The starting design was a 120-residue nanobody directed at the epsilon subunit of F0F1 ATP synthase from Aestuariivirga sp. All structures and binding outcomes described here are computational predictions, and none was measured. Residues are numbered sequentially along each chain, without an antibody numbering scheme.

Target: MALHFELVSPARLLFSGDVASVTLPGTEGEMGIYPGHSPLLSTLRPGIVTVTRDGGATERIFVRGGMAEVNPQGLTLLAEVAIPMAEFTADALARQIQAAEADLASAKPGEATRKATEAIDQLRALQTSI

Starting nanobody: QVKLQQSGGGLVQPGGSLRLSCAASESIVSNYAVGWYRQAPGNQRELVATILRLGRTSYADSVKGRFTISRDNAKNTVYLQMNNLEPGDTAVYYCNLFRNSGTDDKRDYWGQGTQVTVSS

Modelled complex:
Amino acid sequence: MALHFELVSPARLLFSGDVASVTLPGTEGEMGIYPGHSPLLSTLRPGIVTVTRDGGATERIFVRGGMAEVNPQGLTLLAEVAIPMAEFTADALARQIQAAEADLASAKPGEATRKATEAIDQLRALQTSI
Amino acid sequence: QVKLQQSGGGLVQPGGSLRLSCAASESIVSNYAVGWYRQAPGNQRELVATILRLGRTSYADSVKGRFTISRDNAKNTVYLQMNNLEPGDTAVYYCNLFRNSGTDDKRDYWGQGTQVTVSS
Repeated sequence: MALHFELVSPARLLFSGDVASVTLPGTEGEMGIYPGHSPLLSTLRPGIVTVTRDGGATERIFVRGGMAEVNPQGLTLLAEVAIPMAEFTADALARQIQAAEADLASAKPGEATRKATEAIDQLRALQTSI
Repeated sequence: QVKLQQSGGGLVQPGGSLRLSCAASESIVSNYAVGWYRQAPGNQRELVATILRLGRTSYADSVKGRFTISRDNAKNTVYLQMNNLEPGDTAVYYCNLFRNSGTDDKRDYWGQGTQVTVSS
């Protein structure tokens, strides 16, 4: 049995296919989605989506913002930012950090500040993995 | 092998409507995610509408409420209905059928492009 998974960002369609599972950074924490998972609607925290295919091969995609929906038909991610890790260079990561820092500098107190700070934290953590 | 033939563009006045069509040469439309992209001179190609394999649609903020993506699986054709057109909608529009095929190269088919011009 396979999980139908689609990932879309404002820039492009990034994934549409059948996979074994997806791990995603949900609002309540990291979540693993498998075939037959209960219905779910969650916002996305900044973090890594890990797509696991039959046979164990994985693909990792950085996401920031947006939402995840699970229903009987599958999993759909609508991300505000989505970048496959294979396309992520040190320069691209630095630019993402700079953009998030600009967001923080202009953020009103509260949710906007929290989101910007969380994005910076996740991006800096990724910087040590490159 | 798979070819996407686009039609339906042209010149239209502001406030007008156009319907773009994208016909696939094989019966594959139901098995792919569909995107309509547009590109104006000097700009990067922009995703404006999607319809996923199971029917979920999404739209760029700039076109929400004005554009509608649809498909007709029996005719193996996808559509973009564009209403209340504005000069900023002027661009070449491309249809895209997309699917990841595991660790292999992505399956990615593009139409030839259709010019839409909105001017007084």

The nanobody sat against the strands near the target's N-terminus. In CDR2, L52 rested on target E6 and V8, and L54 on target H4 and Q73. Binder R53 hydrogen-bonded to target H4, formed a salt bridge with D18 and made a backbone hydrogen bond to E6. Binder R56 paired with target E69 and lay against T76.

Target L13 was surrounded by binder A33, T50 and F98. In CDR3, F98 also reached target L14 and F15, while N100 touched F15 and hydrogen-bonded to the backbone of S16. From the framework, Y37 and L47 covered the target's stretch from P10 to L13. This design served as the current lead at the outset.

The first candidate, R53Q, ranked far worse than the starting design. The binder's arginine had engaged target H4, E6 and D18, and with glutamine in its place the model could not settle on a binding arrangement. Glutamine is shorter and uncharged, so it may have been unable to reproduce that network, but without a reliable structure the decisive loss could not be identified. The mutation was dropped.

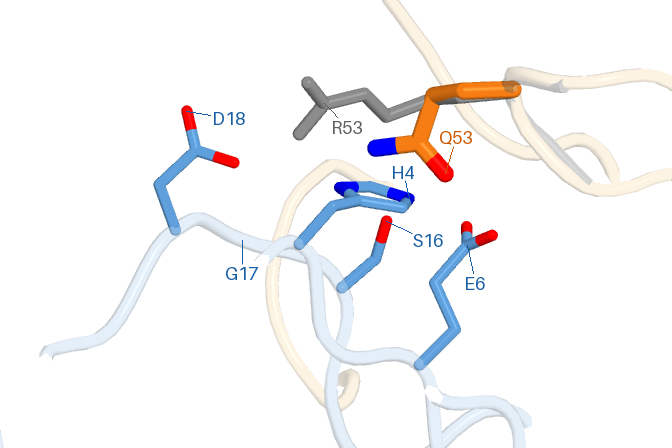
R53Q, with the variant laid onto the earlier pose near target H4, E6 and D18; in the close-ups the old side chain is gray, the new one orange and the target's residues blue. The close-ups each come from a single predicted structure, whose polar contacts are dashed; the discussion ignores those that don't recur across predictions.

R56P+D104Y was predicted to boost binding greatly. Binder position 56 gave up its salt bridge with target E69, and the proline settled against T76 and L78. Nearby, binder T50 reached target V8, while L54 gained a backbone hydrogen bond to E6 and a contact with G74. The framework loosened its hold, as Y37 left target R12 and L13, and L47 left P10.

Proline offers a compact nonpolar ring and restricts the backbone, which may have seated CDR2 more closely on the strands. Binder position 104 had no lasting contact as either aspartate or tyrosine, but the mutations came together, so neither could be credited alone. Both entered the current lead.

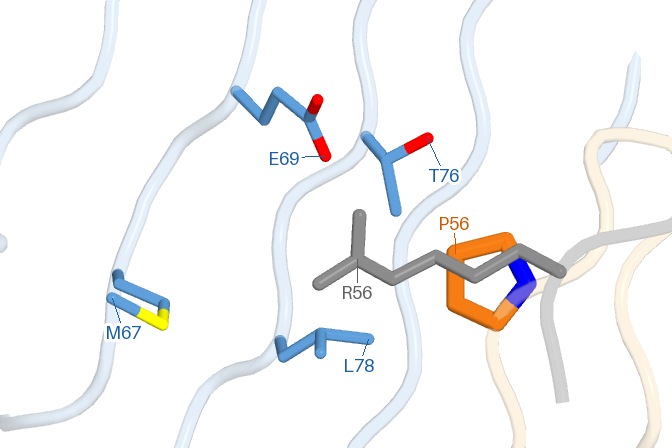
R56P, shown with target M67, E69, T76 and L78.

With T103L, computed binding went down sharply. Threonine and leucine at this CDR3 position both only grazed the target's own R53, so the larger side chain found no new surface to bury. Meanwhile binder P56 lost target T76 and L78, and T50 lost V8, although Y37 recovered its hydrogen bond to the L13 backbone. The cost seemed to lie in a poorer seating of CDR2, though the contacts did not explain how a CDR3 mutation caused it. The current lead was retained.

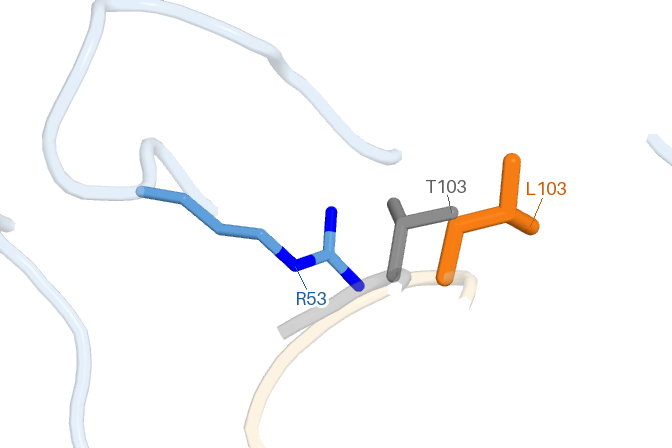
T103L, shown with target R53.

The next candidate, G35P, ranked better than the current lead. Glycine at this CDR1 position had made no consistent contact, whereas proline lay against target L13. Binder A33 lost its own contact with L13, and F98 lost L14. A nonpolar ring suits a leucine neighbor, so proline probably covered L13 more effectively, and it may also have stiffened the binder's backbone. G35P was carried forward alongside R56P+D104Y.

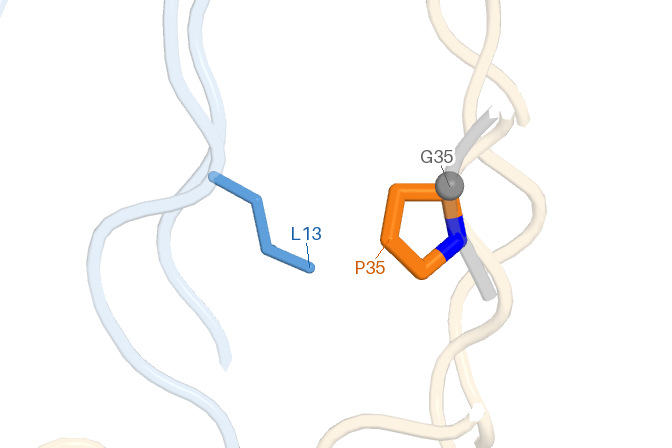
G35P, shown with target L13.

S58N left computed binding about where it was. The binder's serine had touched target V8, and asparagine kept that contact while adding a hydrogen bond to the backbone of S9. Binder G102 also gained a backbone hydrogen bond to target R53, but T50 lost V8. A new hydrogen bond often earns little, because both partners must give up bonds to water to form it, and that may have applied here. The current lead kept S58.

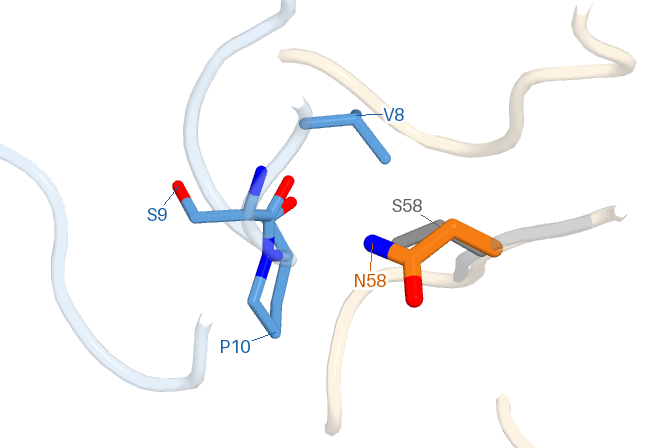
S58N, shown with target V8, S9 and P10.

R53W made the nanobody far less likely to bind, by the model. In the current lead, binder R53 lay along target H4 and made a backbone hydrogen bond to E6. With tryptophan, no dependable complex emerged. The broad, rigid ring may have been hard to fit beside H4 while keeping the backbone in place, although there was no trustworthy structure in which to check this. Arginine stayed.

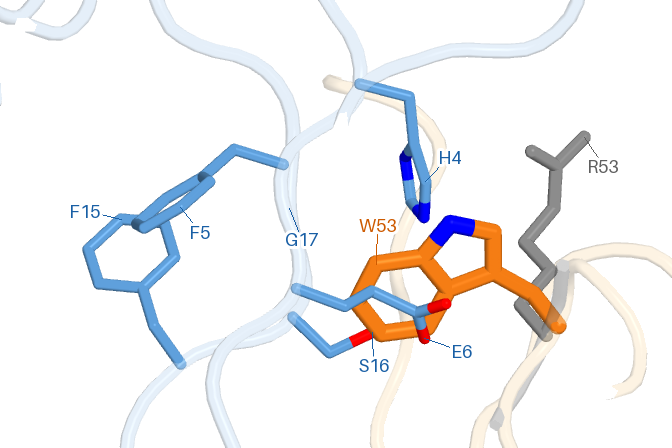
R53W, with the variant laid onto the earlier pose near target H4, E6, F15 and S16.

T103L, now made on the design carrying P35, was predicted to boost binding. The binder's threonine had held no stable contact, but leucine nestled among target L14, F15, E59, I61 and P84, and its backbone hydrogen-bonded to E59. Its neighbors joined in: binder S101 made a backbone hydrogen bond to target R53, and Y104 touched and hydrogen-bonded to E87 on a helix.

This mostly nonpolar patch was a natural fit for leucine. The same mutation had ranked far worse earlier, and the two backgrounds differed only by G35P, so the proline apparently allowed CDR3 to reach the patch. A mutation's value can depend on the rest of the binder. T103L joined the current lead.

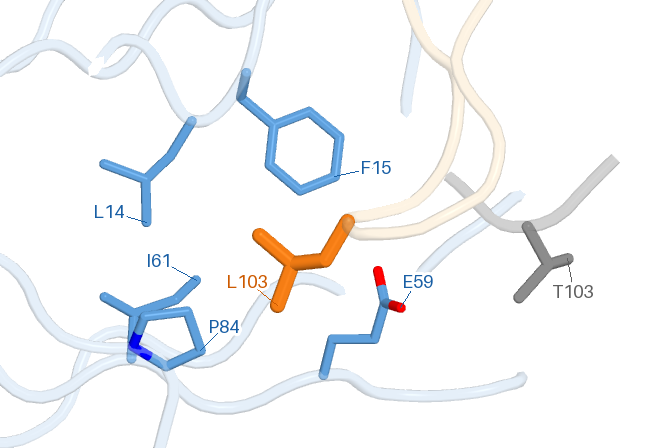
T103L, with the old binder laid onto the new pose, among target L14, F15, E59, I61 and P84.

Computed binding fell steeply with L52H. The binder's leucine had spanned target E6 and V8. Histidine stayed against E6 and hydrogen-bonded to it, but let go of V8. Binder T50 also lost V8 and L13, and L47 lost A11, while Y37 returned to R12 and L13. The polar ring appeared to have traded nonpolar coverage at the center of the site for a hydrogen bond that could not make up for it. The mutation was discarded.

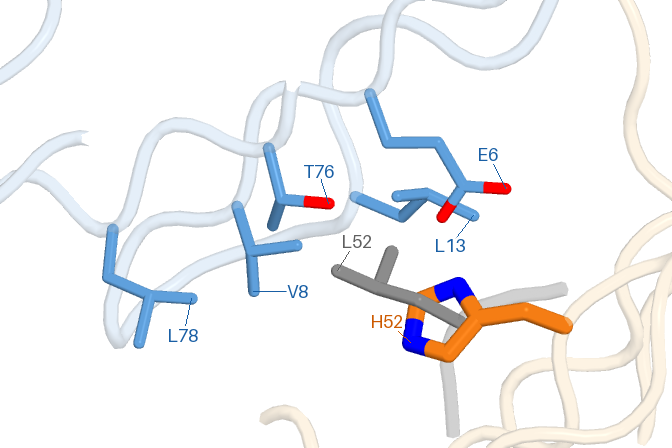
L52H, shown with target E6, V8, L13, T76 and L78.

The candidate Y59W ranked about level with the current lead. Tyrosine at this binder position only brushed target P10, and tryptophan did no more. At the fringe of the interface, a bigger ring apparently had nothing further to cover, and Y59 was kept.

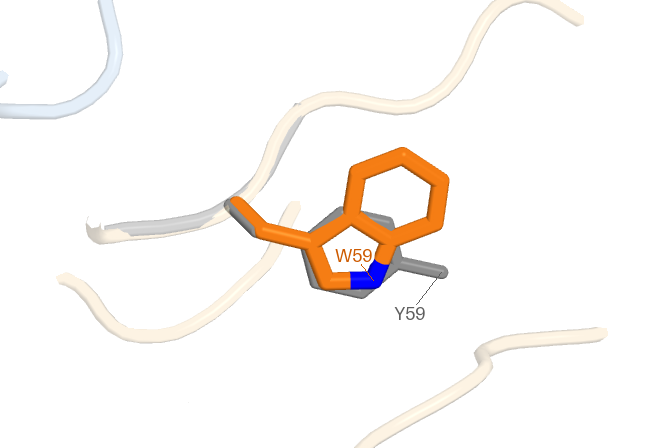
Y59W, with no target residue near enough to be drawn.

R53P was predicted to diminish binding severely. Binder R53 had touched and hydrogen-bonded to target H4 and made a backbone hydrogen bond to E6. Proline merely rested against E6, and a renewed contact between binder A33 and target L13 did not compensate. Proline has no backbone NH and no polar side-chain group, which probably explains why the hydrogen bonds disappeared. The current lead was unchanged.

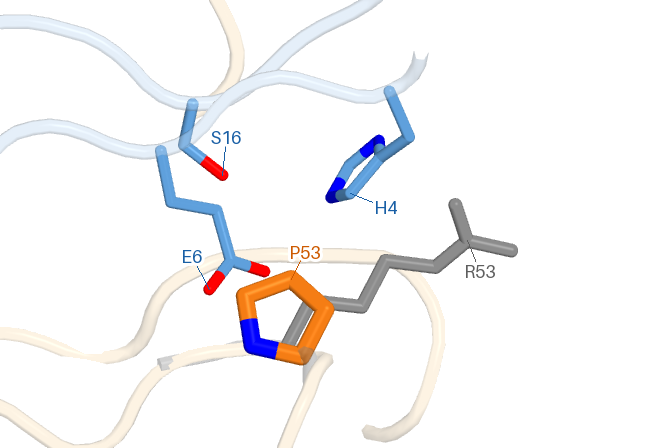
R53P, shown with target H4, E6 and S16.

By the model, L52D was much less likely to bind. Where the binder's leucine had covered target E6 and V8, aspartate left the model unable to place the nanobody with confidence. A negative charge would be expected to repel E6 and to be costly to bury beside V8. Together with the histidine result, this suggested that the position needed a nonpolar side chain, and leucine remained.

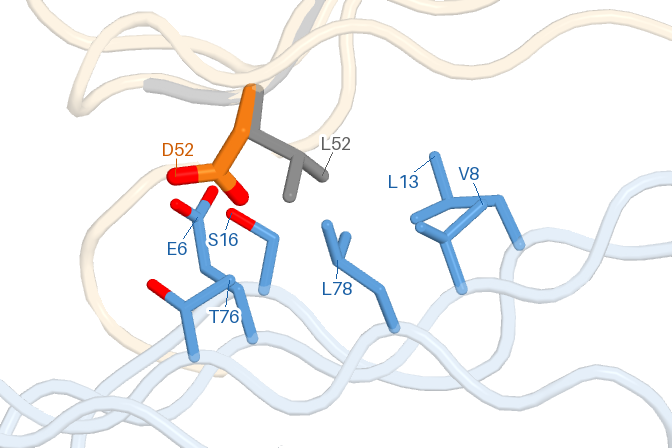
L52D, with the variant laid onto the earlier pose near target E6, V8, L13 and L78.

G102E ranked worse than the current lead. The binder's glycine had skimmed target F15, R53 and E59, while glutamate found no lasting partner. Binder L103 lost its backbone hydrogen bond to target E59, and a salt bridge between binder D105 and target R53 also broke. The loop may have needed glycine's small size and flexibility to lie close, or the new charge may have been repelled by E59. The mutation was not kept.

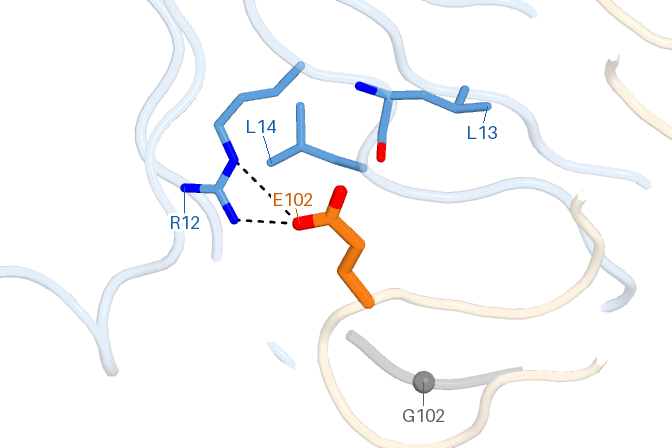
G102E, with the old binder laid onto the new pose, near target R12, L13 and L14.

Computed binding barely moved with L103I. Like leucine, the binder's isoleucine sat among target F15, E59, I61 and P84 and kept the backbone hydrogen bond to E59, though it missed L14. The patch seemed to accept either shape of branched nonpolar side chain. With no gain, the current lead retained L103.

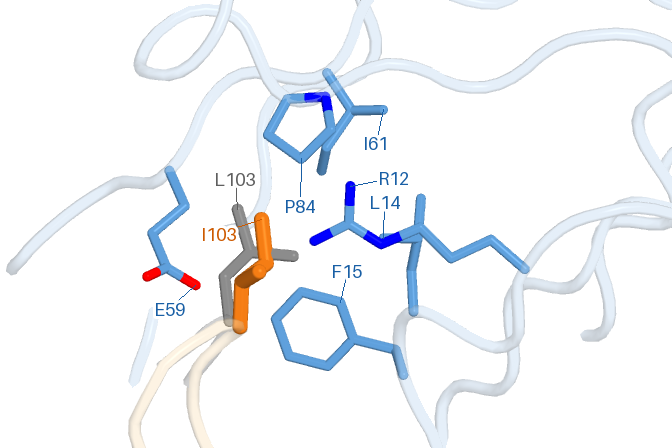
L103I, shown with target L14, F15, E59, I61 and P84.

R53N+D105S had no clear predicted effect on binding. At binder position 53, asparagine lay less closely against target H4 but preserved both the hydrogen bond to it and the backbone bond to E6. Binder L54 gained a contact with E6. At position 105, serine gave up the salt bridge and only just reached target R53.

In this combination, then, neither charge was essential, although one mutation could have masked the other. The hydrogen bonds at binder position 53 looked more important than its charge. Since glutamine had failed in the starting design, polarity alone was evidently no guarantee. Neither mutation was adopted.

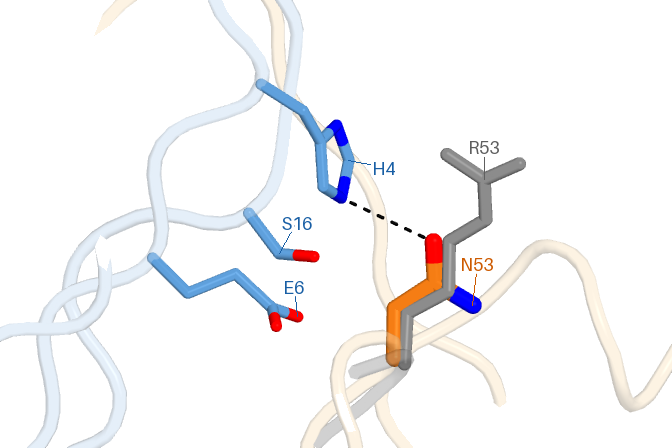
R53N, shown with target H4, E6 and S16.

With L52F+F98L, computed binding went down. Phenylalanine at binder position 52 kept target E6 and V8 and extended to T76 and L78. Leucine at position 98 kept L13 and F15, added L14, and met S16 through a backbone hydrogen bond. Binder A33 also picked up target E6, L13 and S16. However, binder T50 lost V8 and L13, and L54 lost H4. The altered side-chain sizes may have shifted the fit at the expense of CDR2, but the blame could not be assigned to either mutation. Both were left out.

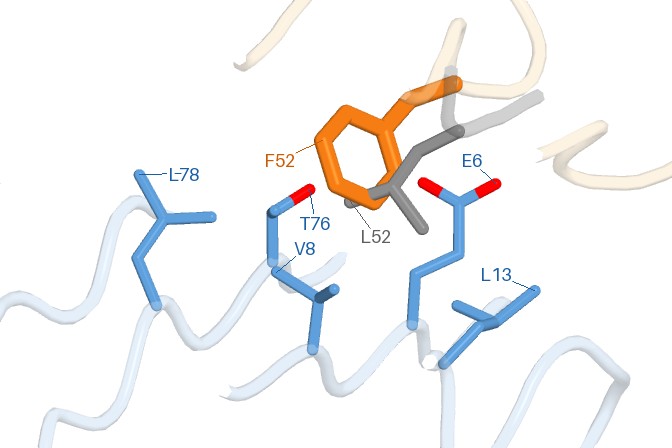
L52F, shown with target E6, V8, L13, T76 and L78.

The best design overall carried G35P+R56P+T103L+D104Y. It ranked far better than the starting nanobody, and its interface was predicted with confidence.

Final nanobody: QVKLQQSGGGLVQPGGSLRLSCAASESIVSNYAVPWYRQAPGNQRELVATILRLGPTSYADSVKGRFTISRDNAKNTVYLQMNNLEPGDTAVYYCNLFRNSGLYDKRDYWGQGTQVTVSS

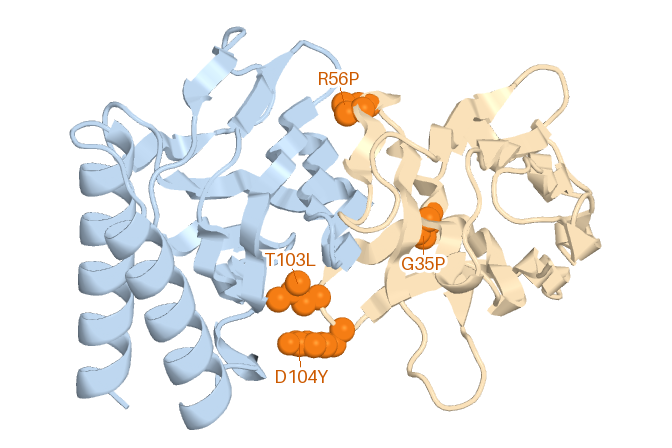
The whole final complex, with the target pale blue, the binder pale orange and the side chains that differ from the start as orange spheres.

For this target, the predictions favored close nonpolar coverage of the strands, anchored by hydrogen bonds. Target V8 and L13 formed the center, covered by leucine at binder position 52, proline at 35, threonine at 50 and phenylalanine at 98. Target H4 and E6 called for a residue at binder position 53 that could hydrogen-bond to H4 while its backbone bonded to E6, as arginine did, and as asparagine did alongside D105S. Proline at 56, introduced together with tyrosine at 104, covered target T76 and L78. In CDR3, N100 held the target backbone around S16, and Y104 reached E87. Leucine or isoleucine at 103 filled the patch around target F15, I61 and P84, with leucine paying off only once P35 was present.

The predictions disfavored histidine or aspartate at binder position 52, glutamine, tryptophan or proline at 53, glutamate in place of G102, and the pair L52F+F98L. An extra hydrogen bond at 58 or a larger ring at 59 offered no clear benefit. The favored designs kept CDR2 seated on the strands while CDR3 reached the nonpolar patch beside them.